The binder covered a mostly helical surface on a Knr4/Smi1-like domain-containing protein from Halobacillus litoralis, where aliphatic side chains and tyrosine rings lay among charged residues. All structures and outcomes here were computed, so each verdict came from a prediction and not from an assay.

Target sequence: MNLDIWVTNYDADPYKLGDIDELTINAYERSLKLKLPLSYKRILQNQNGGTIKYNSIHVGGFQEEDVYLEINHIYGVGYPGLLDSPYLIKEWDLLQDILVFNGEGNAWFALDYSSEPPHVIYIEADSKEVMKVAASFEEFLKNLLIKN

Starting binder, a 93-residue minibinder: MKDAIEYSEQLLEISEYVLDNKLDDEEMLDKAVEFPVSLHNLVMAVDREARKTGKSEEEVLKELEEKSEAYREFIELKGEVVERFEKFEKRRQ

Structure prediction before any mutation:
């Protein structure tokens, strides 16, 4: 699994938060009453959120053709970030039991805890339509790419 | 307004727990995480109420102060609790 996903030369990255250690991540998990996938915790050890090297996610599976969705950042633990999920769920009347890890107002990527382990979904704000993106966060990371 | 009152109650509970007990490091870390989460939720609940009702945030906070004893008590304790968390963070470095 490629854990080197972060853009590191972006000083004013609005999604990059202060560094975080494992004990503090564990405390946030207890507060949120959920457990981050191990692959998520691993990338957070390198950088607490931020802009990523990729611009797209390949969605394979049940569709006859390949689907590509735009994505350019992954949230860290904090604000703006993973701790905004309760607000976003309430503000936009989203699915319960999700953790939103990407988005800027019209669509989001989230971990969906209706499964164990949580799978990755994409949610459009207005329609509330939900697309399954990956069976796990680890699979999600493997499917990140640069699409021109 | 209901959400702002509830988050004020959570903040007071956290504050009193931290100030009234001798917590081990794991317990203190849990509270040090819970407190800013609850505080942010209060700020966001105040913002939502202001947008929903057309009031300013200042007007919403005045109403919260009038309606919630928990908010009033929390504000009195906030400085001491924050100082306790800051000392904890220095100690664990």
């Amino acid at each position: 699994m490629n854990l080197d996903i972060w853009v590191t030369n972006y000083d004013a990255d609005p999604y990059k938060l202060g560094d975080i250690d494992e004990l503090t991540i564990n405390a946030y998990e207890r507060s949120l009453k959920l457990k981050l996938p191990l692959s998520y915790k691993r990338i957070l050890q390198n950088q607490n959120g931020g802009t990523i090297k990729y611009n797209s996610i390949h969605v394979g599976g049940f569709q006859e053709e390949d689907v590509y969705l735009e994505i350019n950042h992954i949230y860290g633990v904090g604000y703006p970030g993973l701790l905004d999920s309760p607000y976003l769920i309430k503000e936009w009347d989203l699915l319960q039991d999700i953790l939103v890890f990407n988005g800027e107002g019209n669509a989001w990527f989230a971990l969906d805890y209706s499964s164990e382990p949580p799978h990755v979904i994409y949610i459009e704000a207005d329609s509330k339509e939900v697309m399954k993106v990956a069976a796990s966060f680890e699979e999600f990371l493997k499917n990140l790419l640069i699409k021109n | 307004m209901k959400d702002a009152i509830e988050y004020s109650e959570q903040l007071l509970e956290i504050s009193e727990y931290v100030l009234d007990n001798k917590l081990d490091d794991e317990e203190m870390l849990d509270k040090a995480v819970e407190f800013p989460v609850s505080l942010h939720n209060l700020v966001m609940a105040v913002d939502r109420e202001a947008r929903k009702t057309g009031k300013s945030e200042e007007e919403v906070l005045k109403e919260l102060e009038e309606k919630s004893e928990a908010y009033r008590e929390f504000i009195e304790l906030k400085g001491e609790v924050v100082e306790r968390f800051e000392k904890f963070e220095k100690r664990r470095q």

The binder's second helix supplied most of the starting interface. Along it, Leu29, Val33 and Val37 lay against a target patch formed by Leu23, Ala27 and Tyr28, while His40, Met44 and Arg48 continued across the target's Tyr79, Tyr87 and Lys90. Salt bridges joined the binder's Asp3, Asp30, Arg51 and Arg92 to the target's Lys90, Arg30, Glu91 and Asp21, respectively. Each trial changed the best binder so far, the incumbent, and was judged against it.

Trial 1 changed Asp3 to Gln, Leu29 to Gln, Val33 to Ala and Val37 to Ile. Predicted affinity was far lower. The variant could not be placed reliably on the target, so its contacts were unknown. It had given up the charge that paired with the target's Lys90 and altered the nonpolar side chains covering Leu23, Ala27 and Tyr28, but no single change could be blamed.

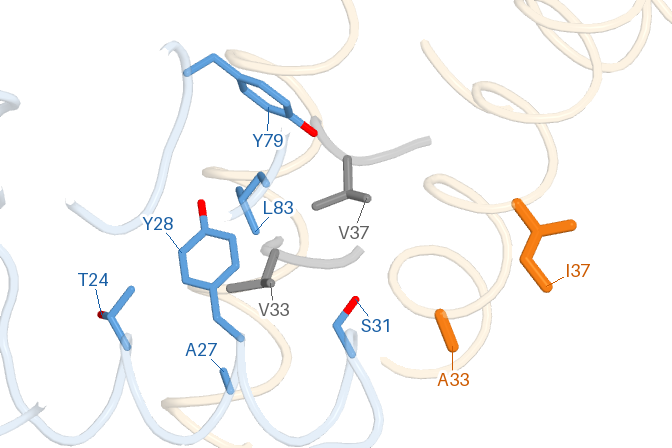
Val37 to Ile and Val33 to Ala, overlaid on the earlier pose near the target's Ala27 and Tyr28, with old side chains gray, new ones orange and target residues blue. These views use one predicted model apiece and draw its polar contacts as dashes; the text goes by what most predictions agree on, which may be fewer bonds.

Trial 2 combined Leu29 to Ala, Glu34 to Lys and Arg48 to Val, for a large predicted loss. No dependable binding pose emerged. Glu34 had only grazed the target's Ser31, whereas Leu29 had rested on its Leu23 and Ala27, and Arg48 on its Tyr87 and Lys90. Shortening both plausibly removed useful packing.

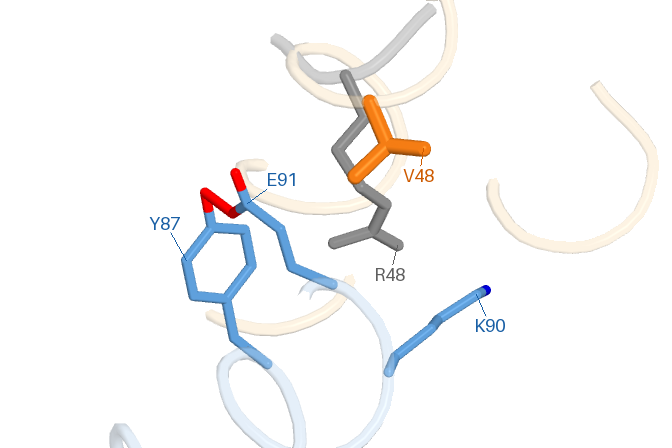
Arg48 to Val beside the target's Tyr87, Lys90 and Glu91.

In trial 3, Val33 to Met was tested alone and was predicted to be strongly deleterious. Valine had sat against the target's Ala27 and Tyr28, and with methionine the complex became uncertain. Both side chains are hydrophobic, which suggested that the extra length was the problem.

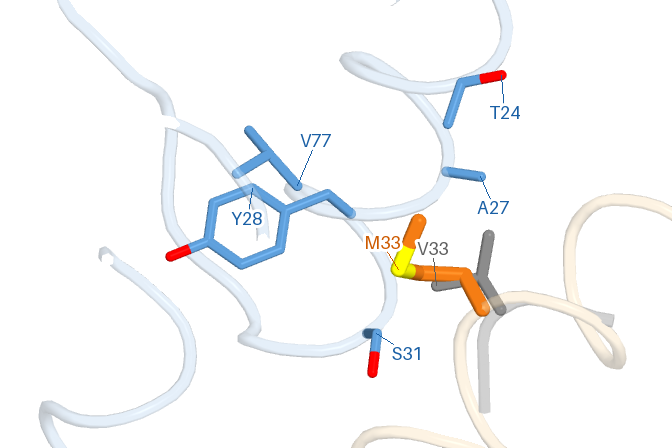
Val33 to Met near the target's Ala27 and Tyr28.

Trial 4 paired Asp3 to Glu, in the first helix, with Met44 to Arg. Predicted affinity was higher, and the variant became the incumbent. Glu3 kept the salt bridge to the target's Lys90. Arg44 lay against the target's Tyr87, as methionine had, and added a salt bridge to Asp84, although the binder's Arg51 lost a hydrogen bond to Tyr87. Arginine can pack with its stem while pairing its tip with an acid, making it the likelier, though unproven, source of the gain.

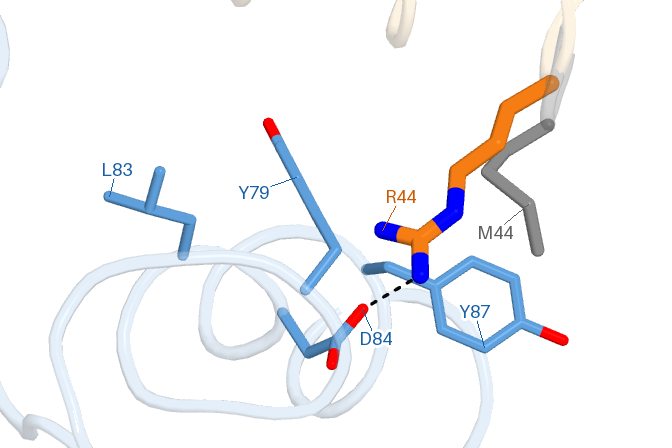
Met44 to Arg with the target's Asp84 and Tyr87.

Trial 5 made His40 to Arg, Arg44 to Ile and, in the fourth helix, Arg92 to Val. The predicted loss was large, and the binder's placement was unresolved. Isoleucine and valine could not replace the salt bridges to the target's Asp84 and Asp21, and a long, charged residue had displaced the histidine lying on Tyr79. Any of these might have contributed.

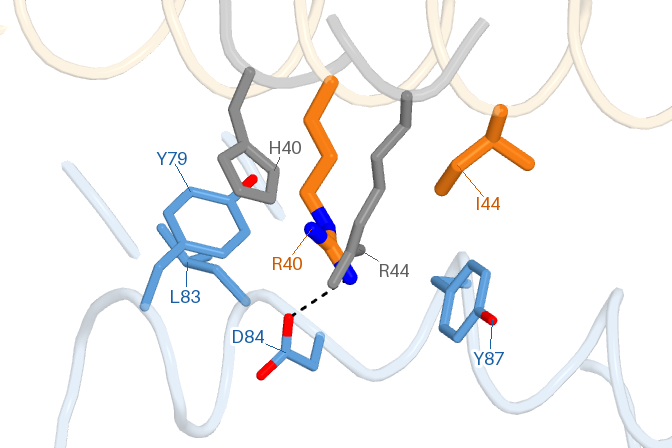
His40 to Arg and Arg44 to Ile near the target's Tyr79, Asp84 and Tyr87.

Trial 6 brought Glu3 to Asp, Asp20 to Asn and Pro36 to Asp. The set was predicted to be beneficial and was carried forward. The restored Asp3 still paired with the target's Lys90, and position 20 had no stable contact in either form. Asp36, unlike proline, formed a hydrogen bond to the target's Tyr28, and the binder's Arg48 no longer sat close to the like charge of Lys90. The new bond was a plausible cause, as was removing a proline, which tends to distort a helix.

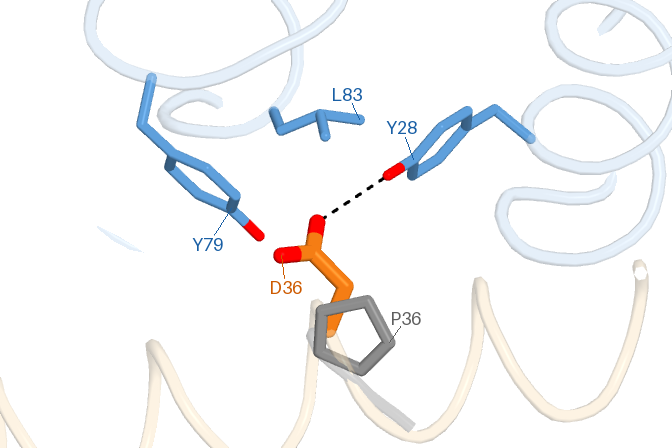
Pro36 to Asp near the target's Tyr28, Tyr79 and Leu83.

In trial 7, the changes were Asp3 to Gln, Leu29 to Val, Val33 to Asn and His40 to Ser. Predicted affinity fell sharply. With no trustworthy pose, the explanation rested on the old contacts: the partner of the target's Lys90 lost its charge, the residue on Ala27 and Tyr28 turned polar, and those on Leu23 and Tyr79 shrank.

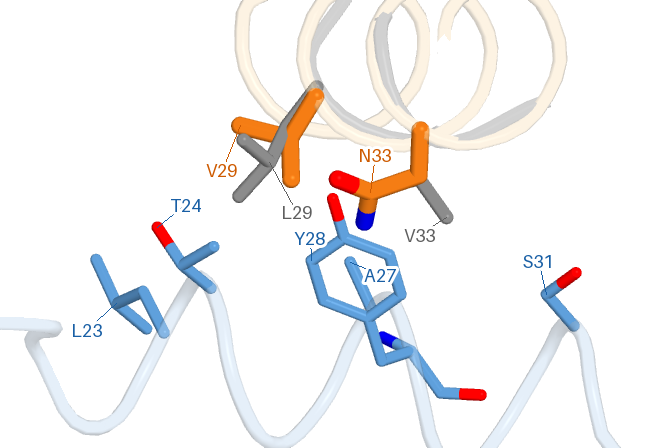
Val33 to Asn and Leu29 to Val, overlaid on the earlier pose beside the target's Leu23, Ala27 and Tyr28.

Trial 8 tried Asp36 to Asn with Arg44 to His, and predicted affinity was lower. Asn36 retained the hydrogen bond to the target's Tyr28. His44 still lay on the target's Tyr87 but offered Asp84 a hydrogen bond in place of a salt bridge, and the binder's Arg48 again approached the positive Lys90. Less favorable electrostatics probably accounted for the loss, though the two changes were not separated.

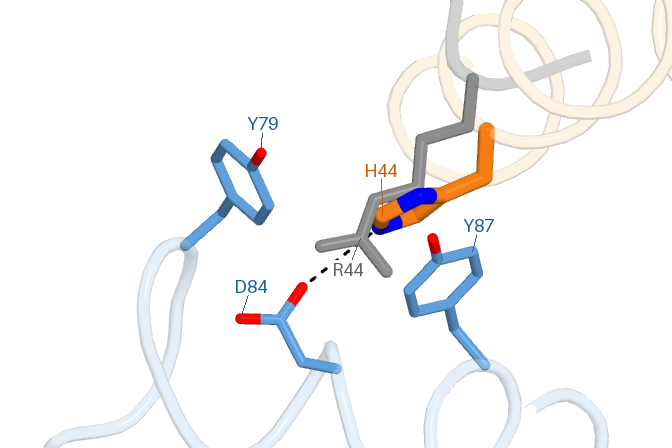
Arg44 to His with the target's Tyr79, Asp84 and Tyr87.

Trial 9 changed only His40 to Thr, giving a predicted gain and a new incumbent. Histidine had contacted the target's Tyr79, and threonine reached both Tyr79 and Leu83. Its neighbors gained too: the binder's Val37 now met the target's Leu32 and Leu83, and Arg44 met Tyr79. The compact, branched side chain apparently let this stretch of helix settle more closely onto the surface.

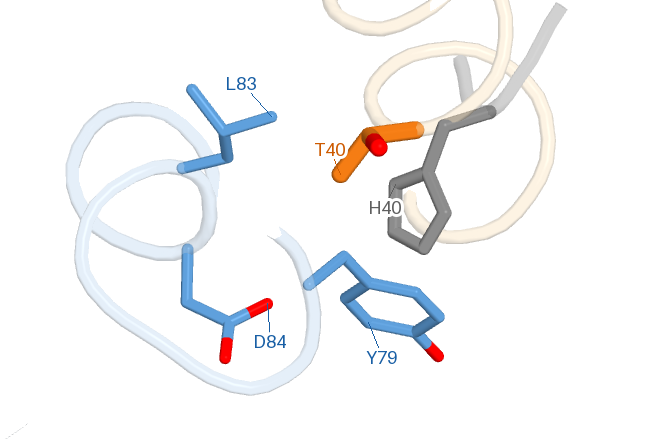
His40 to Thr beside the target's Tyr79, Leu83 and Asp84.

Arg48 to Lys, the sole change in trial 10, was predicted to be highly deleterious. In the incumbent, Arg48 lay against the target's Lys90 and Glu91 and formed a salt bridge with the latter. Lysine kept the bridge but lost the packing, and the binder's Val37 lost touch with the target's Leu32. Charge alone seemed insufficient here, perhaps because lysine lacks arginine's broad, flat end.

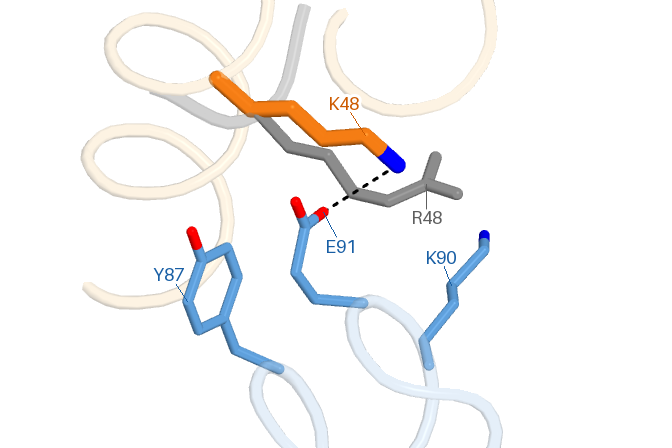
Arg48 to Lys near the target's Tyr87, Lys90 and Glu91.

Trial 11 introduced Asp3 to Ala, Asp36 to Gly and Arg92 to Phe. A large predicted loss followed, and the model found no convincing arrangement. The changes removed the groups that had paired with the target's Lys90, Tyr28 and Asp21, and glycine may also have loosened the second helix.

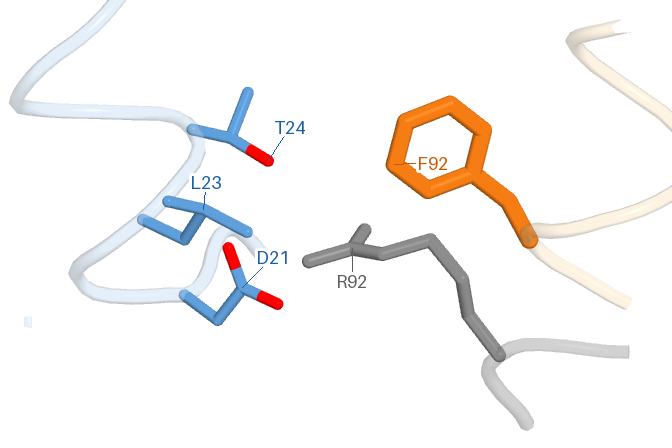
Arg92 to Phe near the target's Asp21, Leu23 and Thr24.

Trial 12 tested Val33 to Phe by itself, and predicted affinity was much lower. As with methionine, no reliable complex formed in the prediction. A second bulky hydrophobe faring poorly strengthened the inference that space against the target's Ala27 and Tyr28 was tight.

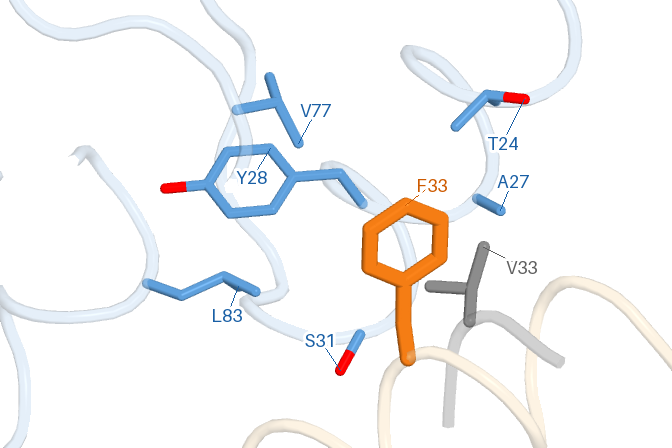
Val33 to Phe beside the target's Ala27, Tyr28 and Ser31.

In trial 13, Val33 to Ala was predicted to be neutral, and the incumbent kept its valine. Alanine still touched the target's Ala27 and Tyr28. The binder's Leu29 lost contact with Ala27 and its Val37 with Tyr28, but its Glu26 gained a salt bridge to the target's Arg30, and Asp36 reached Leu83. The site seemed to accommodate a smaller residue through small adjustments. This hinted that the other changes had driven the loss in trial 1, although the background differed.

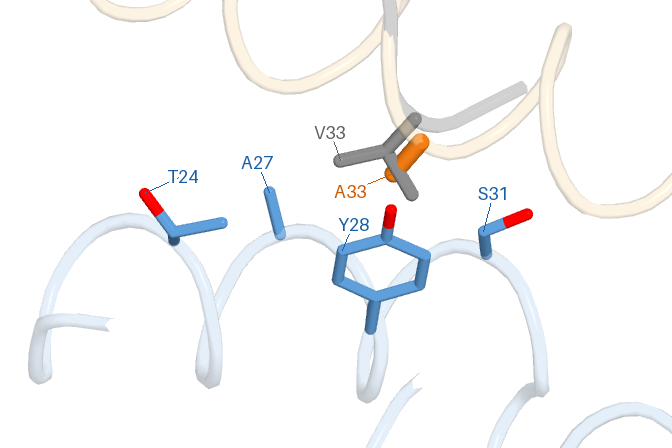
Val33 to Ala near the target's Thr24, Ala27 and Tyr28.

Trial 14 made Leu29 to Glu and Arg92 to Glu, at a large cost in predicted affinity. The resulting pose was too uncertain to read. One acid replaced a leucine on the target's nonpolar Leu23 and Ala27, and the other reversed the charge facing Asp21, so poor burial and repulsion were both plausible causes.

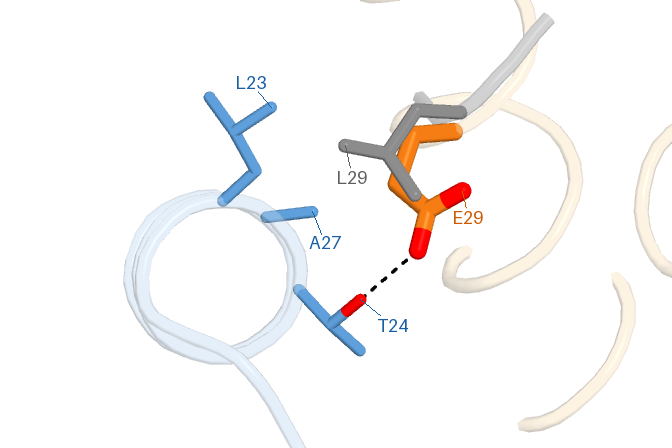
Leu29 to Glu beside the target's Leu23, Thr24 and Ala27.

Trial 15 combined Ser8 to Ala, Asp36 to Ser, Thr40 to His and Arg44 to Met. Predicted affinity was far lower. Position 8 stayed clear of the target, while Ser36 only brushed Tyr28, where aspartate had made a hydrogen bond. His40 kept the target's Tyr79 but lost Leu83, and Met44 kept Tyr87 but lost Tyr79 and the Asp84 salt bridge. The binder's Val37 also left Leu83, and its Arg48 no longer bridged to Glu91. Undoing so much of the central interface probably explained the drop.

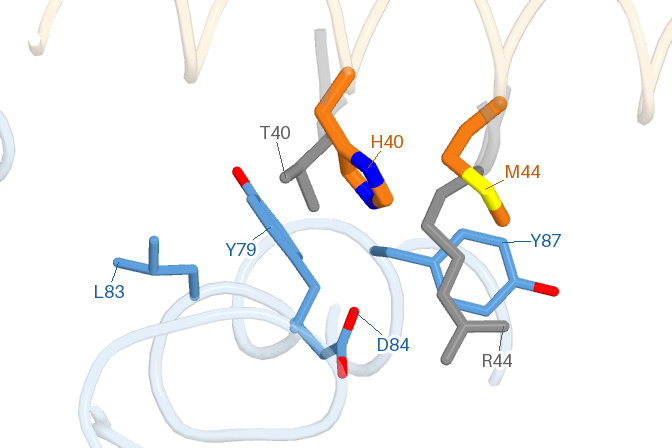
Arg44 to Met and Thr40 to His with the target's Tyr79, Leu83, Asp84 and Tyr87.

Trial 16 changed Glu26 to Ile, Asp30 to Thr, Arg44 to Lys and Asp47 to Glu. Together they were predicted to be strongly deleterious, leaving no credible pose. Glu26 and Asp47 had made only glancing contacts, with the target's Arg30 and Tyr87. Likelier causes were the loss of Asp30's salt bridge to Arg30, or lysine substituting poorly for arginine among the target's Tyr79, Asp84 and Tyr87.

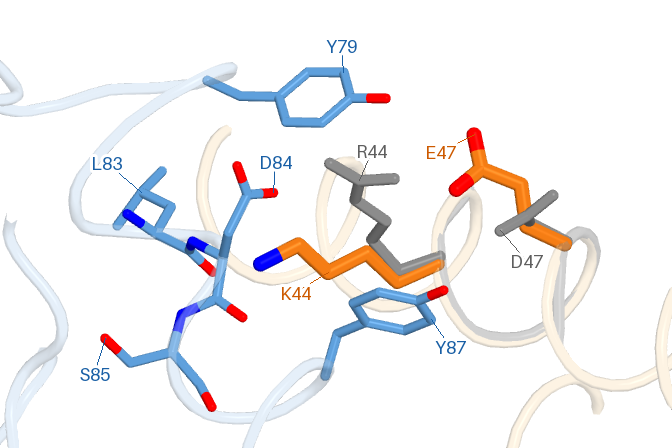
Arg44 to Lys and Asp47 to Glu, overlaid on the earlier pose near the target's Tyr79, Asp84 and Tyr87.

Trial 17 made Glu9 to Arg, Ala32 to Phe, Asp47 to Gln and Arg48 to His. The result was a predicted gain, and all four were kept. Binder positions 9 and 32 had no lasting target contact before or after, and position 47 merely shifted its light touch from the target's Tyr87 to Tyr79. His48 traded the salt bridge with the target's Glu91 for a hydrogen bond and packed against Tyr87 as well as Lys90 and Glu91. Alongside the lysine result, this suggested that a flat, polar group mattered more than a full charge, though histidine was never tested alone.

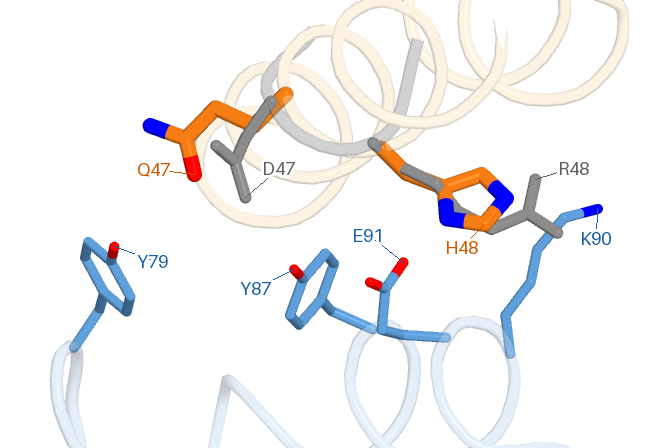
Arg48 to His and Asp47 to Gln with the target's Tyr79, Tyr87, Lys90 and Glu91.

That variant was the best overall, with a confidently modelled interface and far higher predicted affinity than the start. It carried Arg9, Asn20, Phe32, Asp36, Thr40, Arg44, Gln47 and His48.

Final binder: MKDAIEYSRQLLEISEYVLNNKLDDEEMLDKFVEFDVSLTNLVRAVQHEARKTGKSEEEVLKELEEKSEAYREFIELKGEVVERFEKFEKRRQ

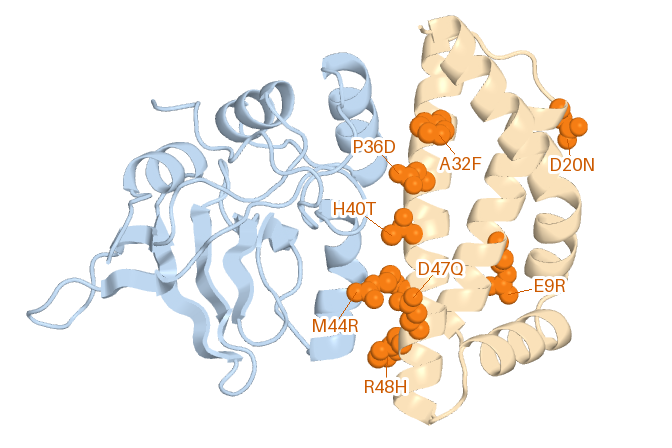
The whole final complex, with the target pale blue, the binder pale orange and side chains that differ from the start as orange spheres.

For this target, the predictions favored one helix carrying most of the interface. At one end, they favored a small nonpolar residue at binder position 33, valine or alanine, against the target's Ala27 and Tyr28, with Leu29 and Val37 retained on either side. In the middle, they favored threonine over histidine at 40, against the target's Tyr79 and Leu83. With support only from combined changes, they also favored a hydrogen-bonding aspartate at 36 for the target's Tyr28, arginine at 44 for Asp84 and the flanking tyrosines, and a flat, polar side chain such as histidine at 48 for Tyr87, Lys90 and Glu91.

Around that core, the best design kept salt bridges from its Asp3, Asp30, Arg51 and Arg92 to the target's Lys90, Arg30, Glu91 and Asp21, though none was tested in isolation. The predictions argued most directly against bulk at binder position 33 and lysine at 48, and more tentatively against shrinking Leu29, making it polar, or removing the charges at the rim.